# Side-chain recognition between a minibinder and an LTXXQ motif family protein

The target was an LTXXQ motif family protein from Spirosomataceae.

Target sequence: MKKIVFVFICTLLVSASYAQDGGHQKIENAKIGLITNRLNLTPEQSQQFWPVYNEFDDRKKEIRKQMRKLIVETNTLTTPDEKILTNLKETLNLQQKEVDLEREYMNKFLKVINVRQLAELYKAEQMFTQMLIQRLNKKQQ

Starting binder sequence: HVSLSMARKVVTTLFDMSDDDFNEYVRAAKKTAAGEEVPGSGITRSEGKDILQIIDDTLEILD

The predicted pose of the binder on its target:
């Protein structure tokens, strides 16, 4: 059961989700395409890089989810002062956790790609976000 | 017109979401745009339509 069968199974599950929501996969595919183009990964590097990147990305998204939850739970009109302070302190802890994750995965990436490629990875993520924001600003004018 | 700060906030949020979280975000924005309150979503009553517009525009740009 090769890559083709795996792709069909994933496509079936994604199609159900995609029909409801209209395209998170487009966002992810565009990011993957930009990273692939800028890093110029060899086939061996690509095979080793993507599992590490996906693990990093998943863990980062979980930390970011917890940060968003704290923002929602902190309503300065209704949340008691003591809880607000607790939530602010936890936000700082999550920010530290994200920094620690970044350092851990910098080391893991350097086992698979070189330092120039790693610098390009960090630039690609910034470029992608900035390009979209610029295009959105243009479209609304 | 949606402000640049709103566009930046939404785009950054979309990139920081899993597939499941994205689906919930869109669902909550649709309910909010339809006049429903969605407690715990972090989407205010006035934001729902703007969020959907930004998502639609983002997906169009990526086509």

All structures and outcomes here were computed rather than measured, and real binding may differ.

## Side chains from the three binder helices

The first variant, L59W/L62W, was predicted to be very harmful compared with the starting design, which remained the reference. Near the end of binder helix 3, L59 had rested against target G23, K26 and I27, and L62 against target I27, A30, F128 and L132. With both tryptophans, the binder could not be placed reliably. The rings were probably too bulky for the space, though neither change could be blamed individually.

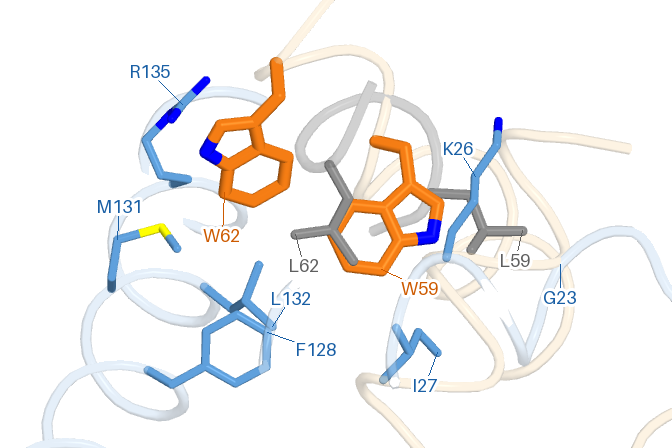
L59W/L62W is laid onto the earlier design's pose near target K26, I27, F128 and L132, with old side chains gray, new ones orange and target residues blue. Dashes in these pictures mark polar contacts in a single prediction; the discussion ignores those that don't recur across predictions.

A7Q, in binder helix 1, was predicted to be helpful, and this variant became the reference. Alanine had only grazed target L136, whereas glutamine lay against L136 and N137 and hydrogen-bonded to the L136 backbone. Binder V2 also gained a backbone hydrogen bond to target Q140, while binder L4 lost contact with N137. The longer side chain apparently reached surface that a methyl group could not cover.

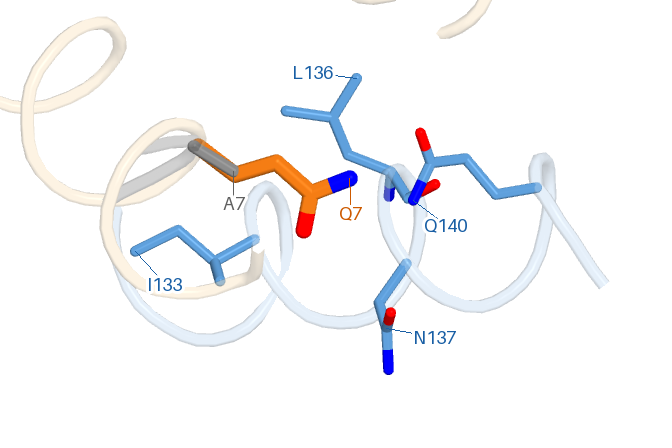
A7Q is shown with target I133, L136, N137 and Q140.

In binder helix 2, D21Y was predicted to be strongly harmful. The aspartate had sat against target K65 and formed salt bridges with both K65 and R68. Tyrosine touched R68 and hydrogen-bonded to it, but both bridges disappeared, as did the packing of binder M17 against R68. A neutral ring seemed a poor substitute for a carboxylate beside two positive charges.

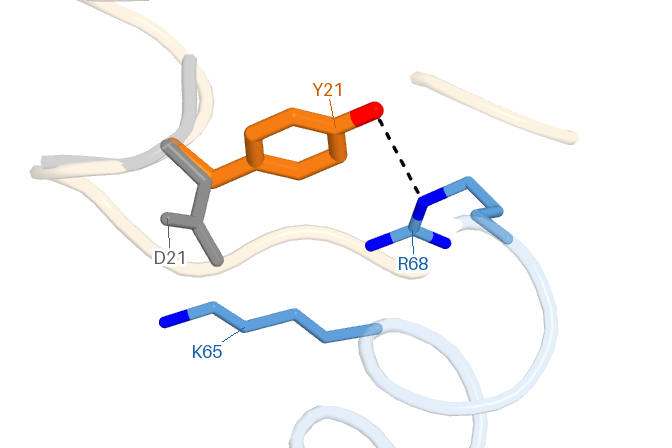
D21Y is shown beside target K65 and R68.

The prediction for I61T, in binder helix 3, was a harmful one. Isoleucine had spanned target L132, R135 and L136, while threonine engaged only R135, through packing and a backbone hydrogen bond. Binder Q7 also traded its hydrogen bond to target L136 for one to Q140. The smaller, more polar residue probably left the two target leucines less well covered.

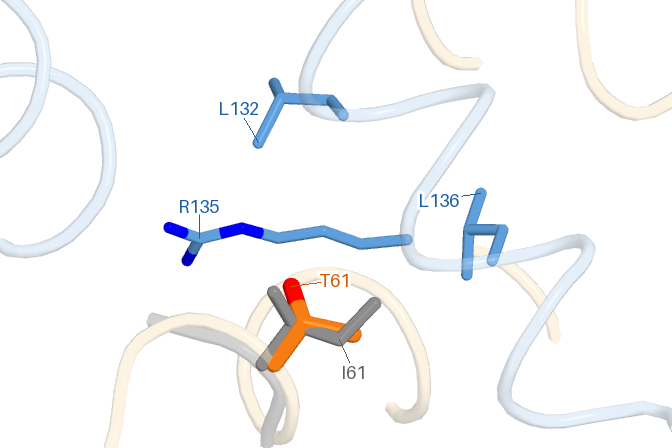
I61T appears with target L132, R135 and L136.

## The rim near the target's C-terminus

H1Q, at the binder's N-terminus, was predicted to be harmless. Histidine had leaned on target Q140, which the new glutamine scarcely reached, suggesting that this contact between chain ends mattered little. Like every variant that merely matched the reference, it was not carried forward.

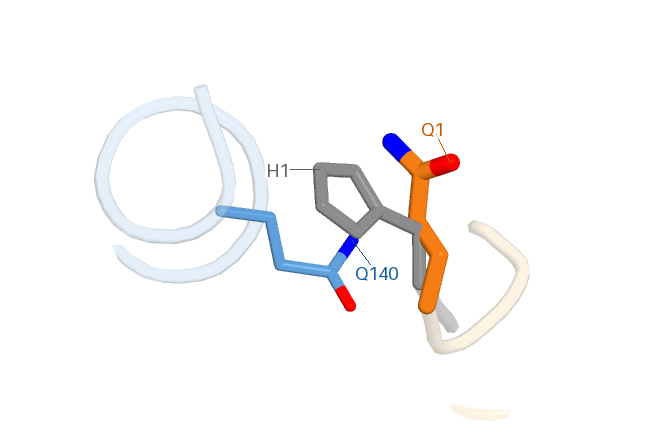
H1Q is shown next to target Q140.

L4M, in binder helix 1, was also expected to be neutral. Leucine only brushed target I133 in the reference, and methionine settled against target N137. Touching this polar residue at the rim apparently added little.

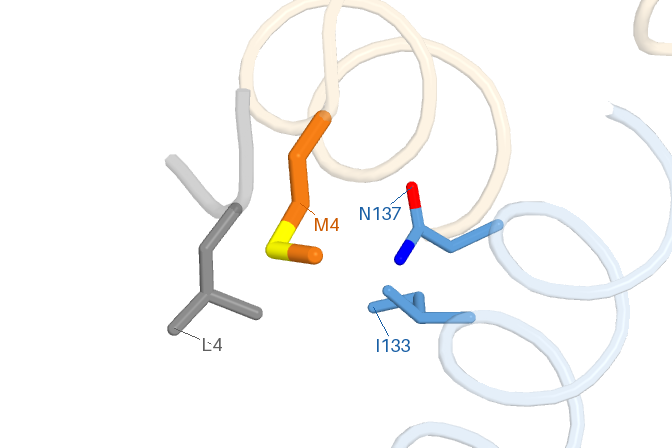
L4M is drawn with target I133 and N137.

Removing a charge from binder helix 3 with D57A was predicted to do no harm. Alanine lay against target K139 just as aspartate had, and there had been no salt bridge to lose. Binder Q7 lost its hydrogen bond to the target L136 backbone, which suggested that this bond was dispensable.

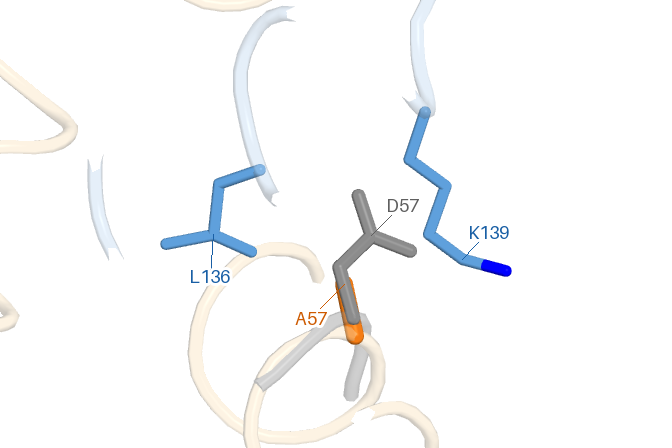
D57A appears beside target L136 and K139.

## The face of helix 1 and its neighbors

V11F/I61Y, which put aromatic rings in binder helices 1 and 3, was predicted to be harmful. F11 kept the valine's contacts with target L132 and I133 and added L136, while Y61 kept target L132 and R135 but lost L136. Binder Q7 also came away from L136 and hydrogen-bonded to target N137, and binder V2 lost its bond to target Q140. The rings may have crowded the area around L136, although their separate effects were unknown.

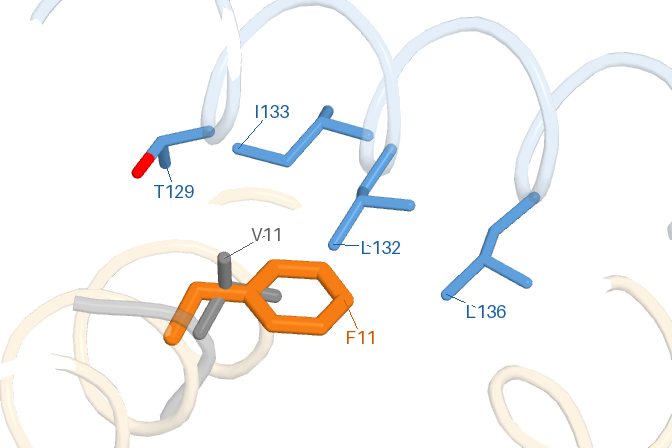
The V11F change is shown with target T129, L132, I133 and L136.

F15L, late in binder helix 1, was predicted to be helpful and joined A7Q in the reference. Phenylalanine had touched target I27, F128, T129 and L132, and leucine retained all but I27. Nearby, binder L62 gained target L132 and lost F128, binder I61 lost L132, and binder L4 regained target N137. The smaller side chain may have let the helices seat more comfortably, but the contacts alone did not explain the gain.

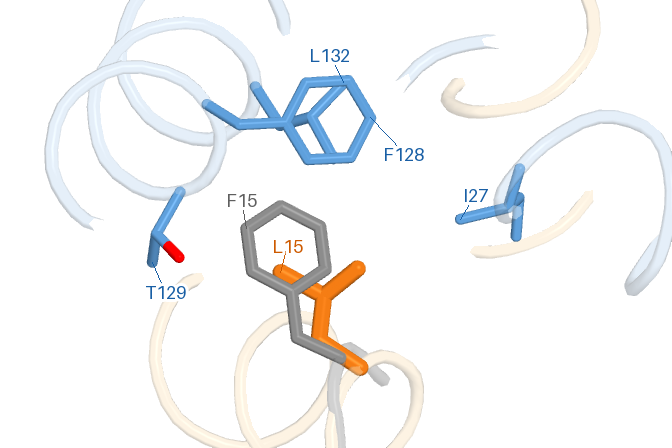
F15L is shown among target I27, F128, T129 and L132.

Together, Q7I/D19E were predicted to be helpful, and both were carried forward with F15L. In binder helix 1, I7 gave up the hydrogen bond to the target L136 backbone, kept contact with L136 and N137, and added I133. In helix 2, E19 lay against target H24, to which aspartate had hydrogen-bonded. Binder V2 gained packing against target Q140, and binder L62 recovered target F128. Broader nonpolar contact was a plausible cause, but the benefit could not be assigned to either change alone.

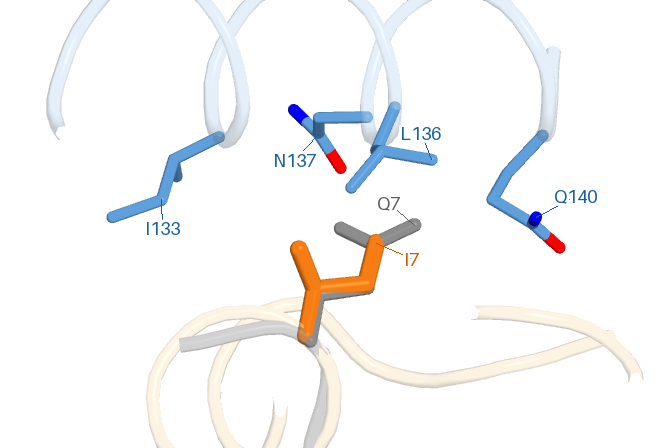
The Q7I change appears with target I133, L136, N137 and Q140.

The conservative change R8K, in binder helix 1, was predicted to make no real difference. Both side chains rested on target I133, presumably through the hydrocarbon stem that arginine and lysine share.

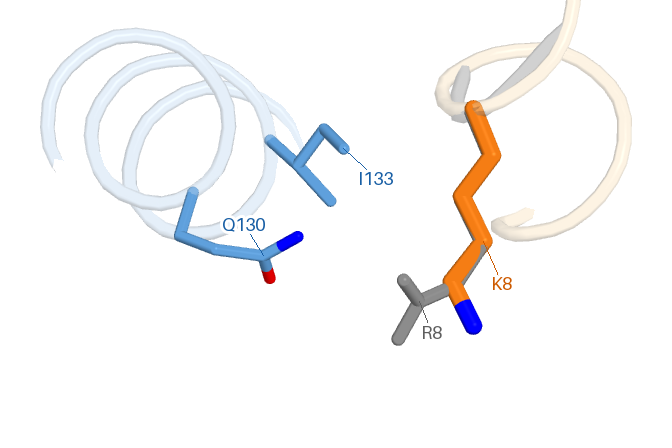
R8K is drawn beside target Q130 and I133.

## Helix 3 opposite target Q20 to I27

L59D was predicted to be harmless. The binder's leucine had covered target G23, K26 and I27, whereas aspartate touched only K26 and formed a salt bridge with it. Binder L15 and L62 both lost target L132, and L62 also lost F128. The new charge pair may have offset the reduced nonpolar packing.

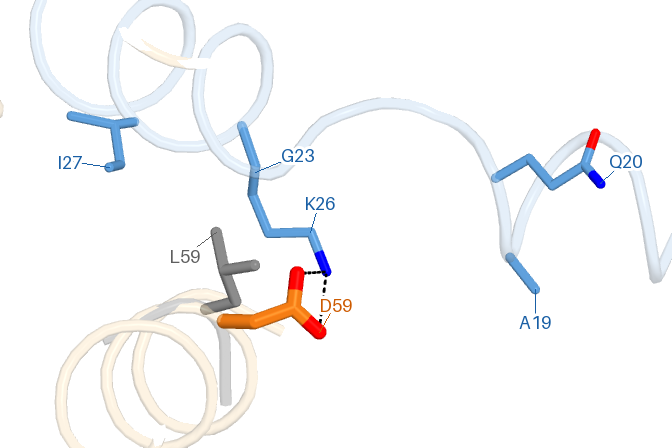
L59D is shown with target A19, Q20, G23, K26 and I27.

Earlier in the same binder helix, L52Y was neutral in the prediction. Leucine had made only glancing contact with target Q20, and tyrosine found no consistent partner. Binder T58 lost contact with target I27 at no evident cost.

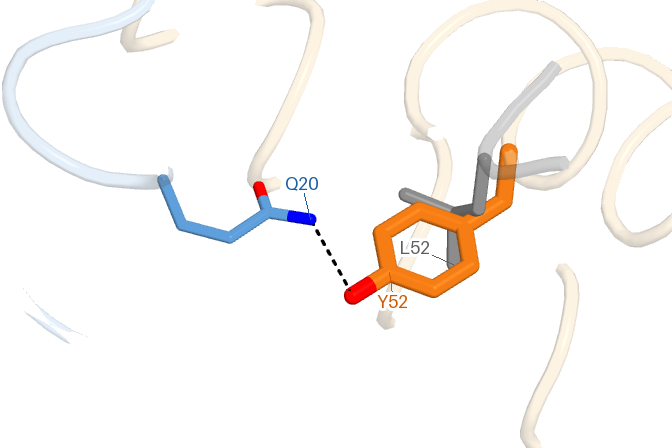
L52Y appears near target Q20.

Shortening that side chain with L52A was likewise expected to be harmless. Alanine made no lasting contact with the target, while binder T58 and L62 lost target I27 and F128, respectively. Tolerance of both a larger and a smaller residue suggested that position 52 lay outside the working interface.

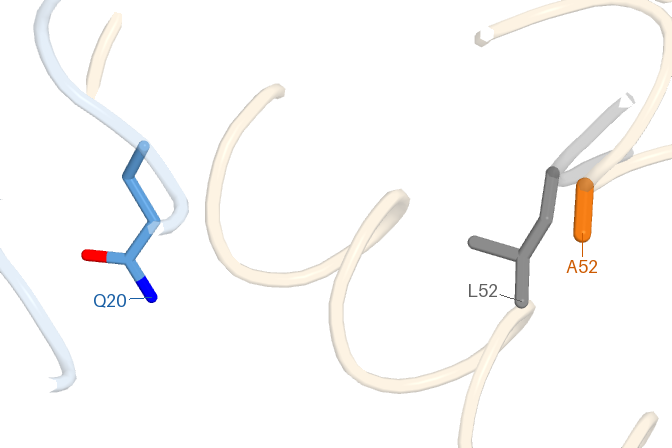
L52A appears near target Q20.

## The later turns of helix 1

V11W was predicted to be severely harmful. The binder's valine had fitted against target L132 and I133, and with tryptophan no dependable arrangement of the complex emerged. Space here probably suited only a compact side chain, a reading consistent with the earlier result for V11F/I61Y.

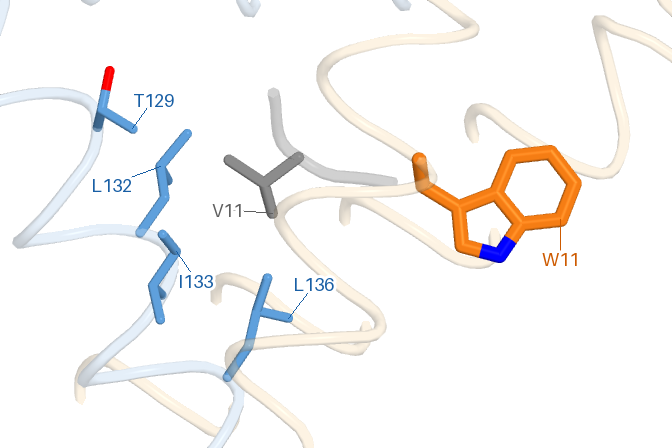
V11W is laid onto the earlier design's pose beside target T129, L132, I133 and L136.

For L14I, the predicted effect was neither helpful nor harmful. In the reference, binder L14 had no persistent partner on the target, and isoleucine only skimmed target I27. Moving the branch point of so marginal a side chain apparently altered little.

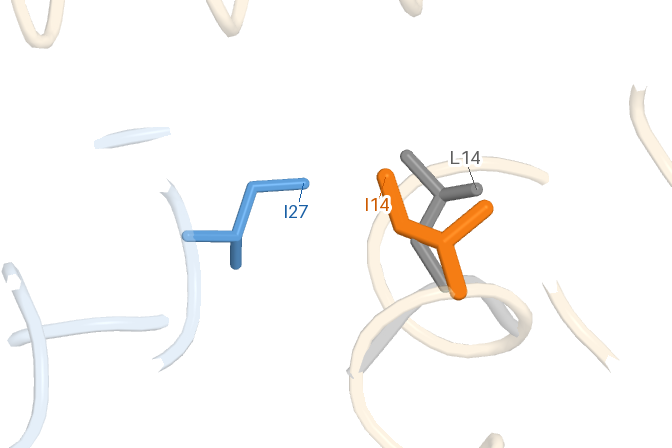
L14I is shown with target I27.

## The interface as a whole

The best design overall was the reference formed by Q7I/D19E. It differed from the start by A7I/F15L/D19E and was predicted to be far better, with a confidently modelled interface.

Final binder sequence: HVSLSMIRKVVTTLLDMSEDDFNEYVRAAKKTAAGEEVPGSGITRSEGKDILQIIDDTLEILD

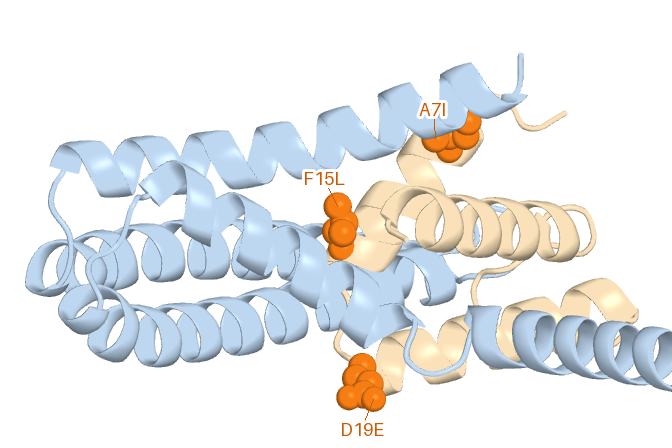
The whole final complex is shown with the target pale blue, the binder pale orange and the side chains of A7I/F15L/D19E as orange spheres.

The predictions favored a binder that covered the target's nonpolar surface, formed by I27, F128, L132, I133 and L136, with moderately sized aliphatic side chains. Binder I7, V11, L15, I61 and L62 supplied most of that cover. Position 7 did better with more reach than alanine offered, position 11 with valine than tryptophan, position 15 with leucine than phenylalanine, and position 61 with isoleucine than threonine.

Around this core, the favored design set acidic residues against the target's basic ones. The clearest case was binder D21, paired with target K65 and R68. Binder D16, E60 and D63 formed salt bridges with target R64, K139 and K26, respectively, though these positions were never varied. Binder E19, against target H24, was favored in combination with I7. Binder positions 1, 4, 8, 14, 52 and 57 tolerated the changes tried, and position 59 accepted either leucine or aspartate beside target K26.

The predictions argued against giving up the carboxylate at binder position 21, placing a small polar residue at 61, or bringing large aromatic rings into the core, whether at 11 alone, at 11 and 61 together, or at 59 and 62 together.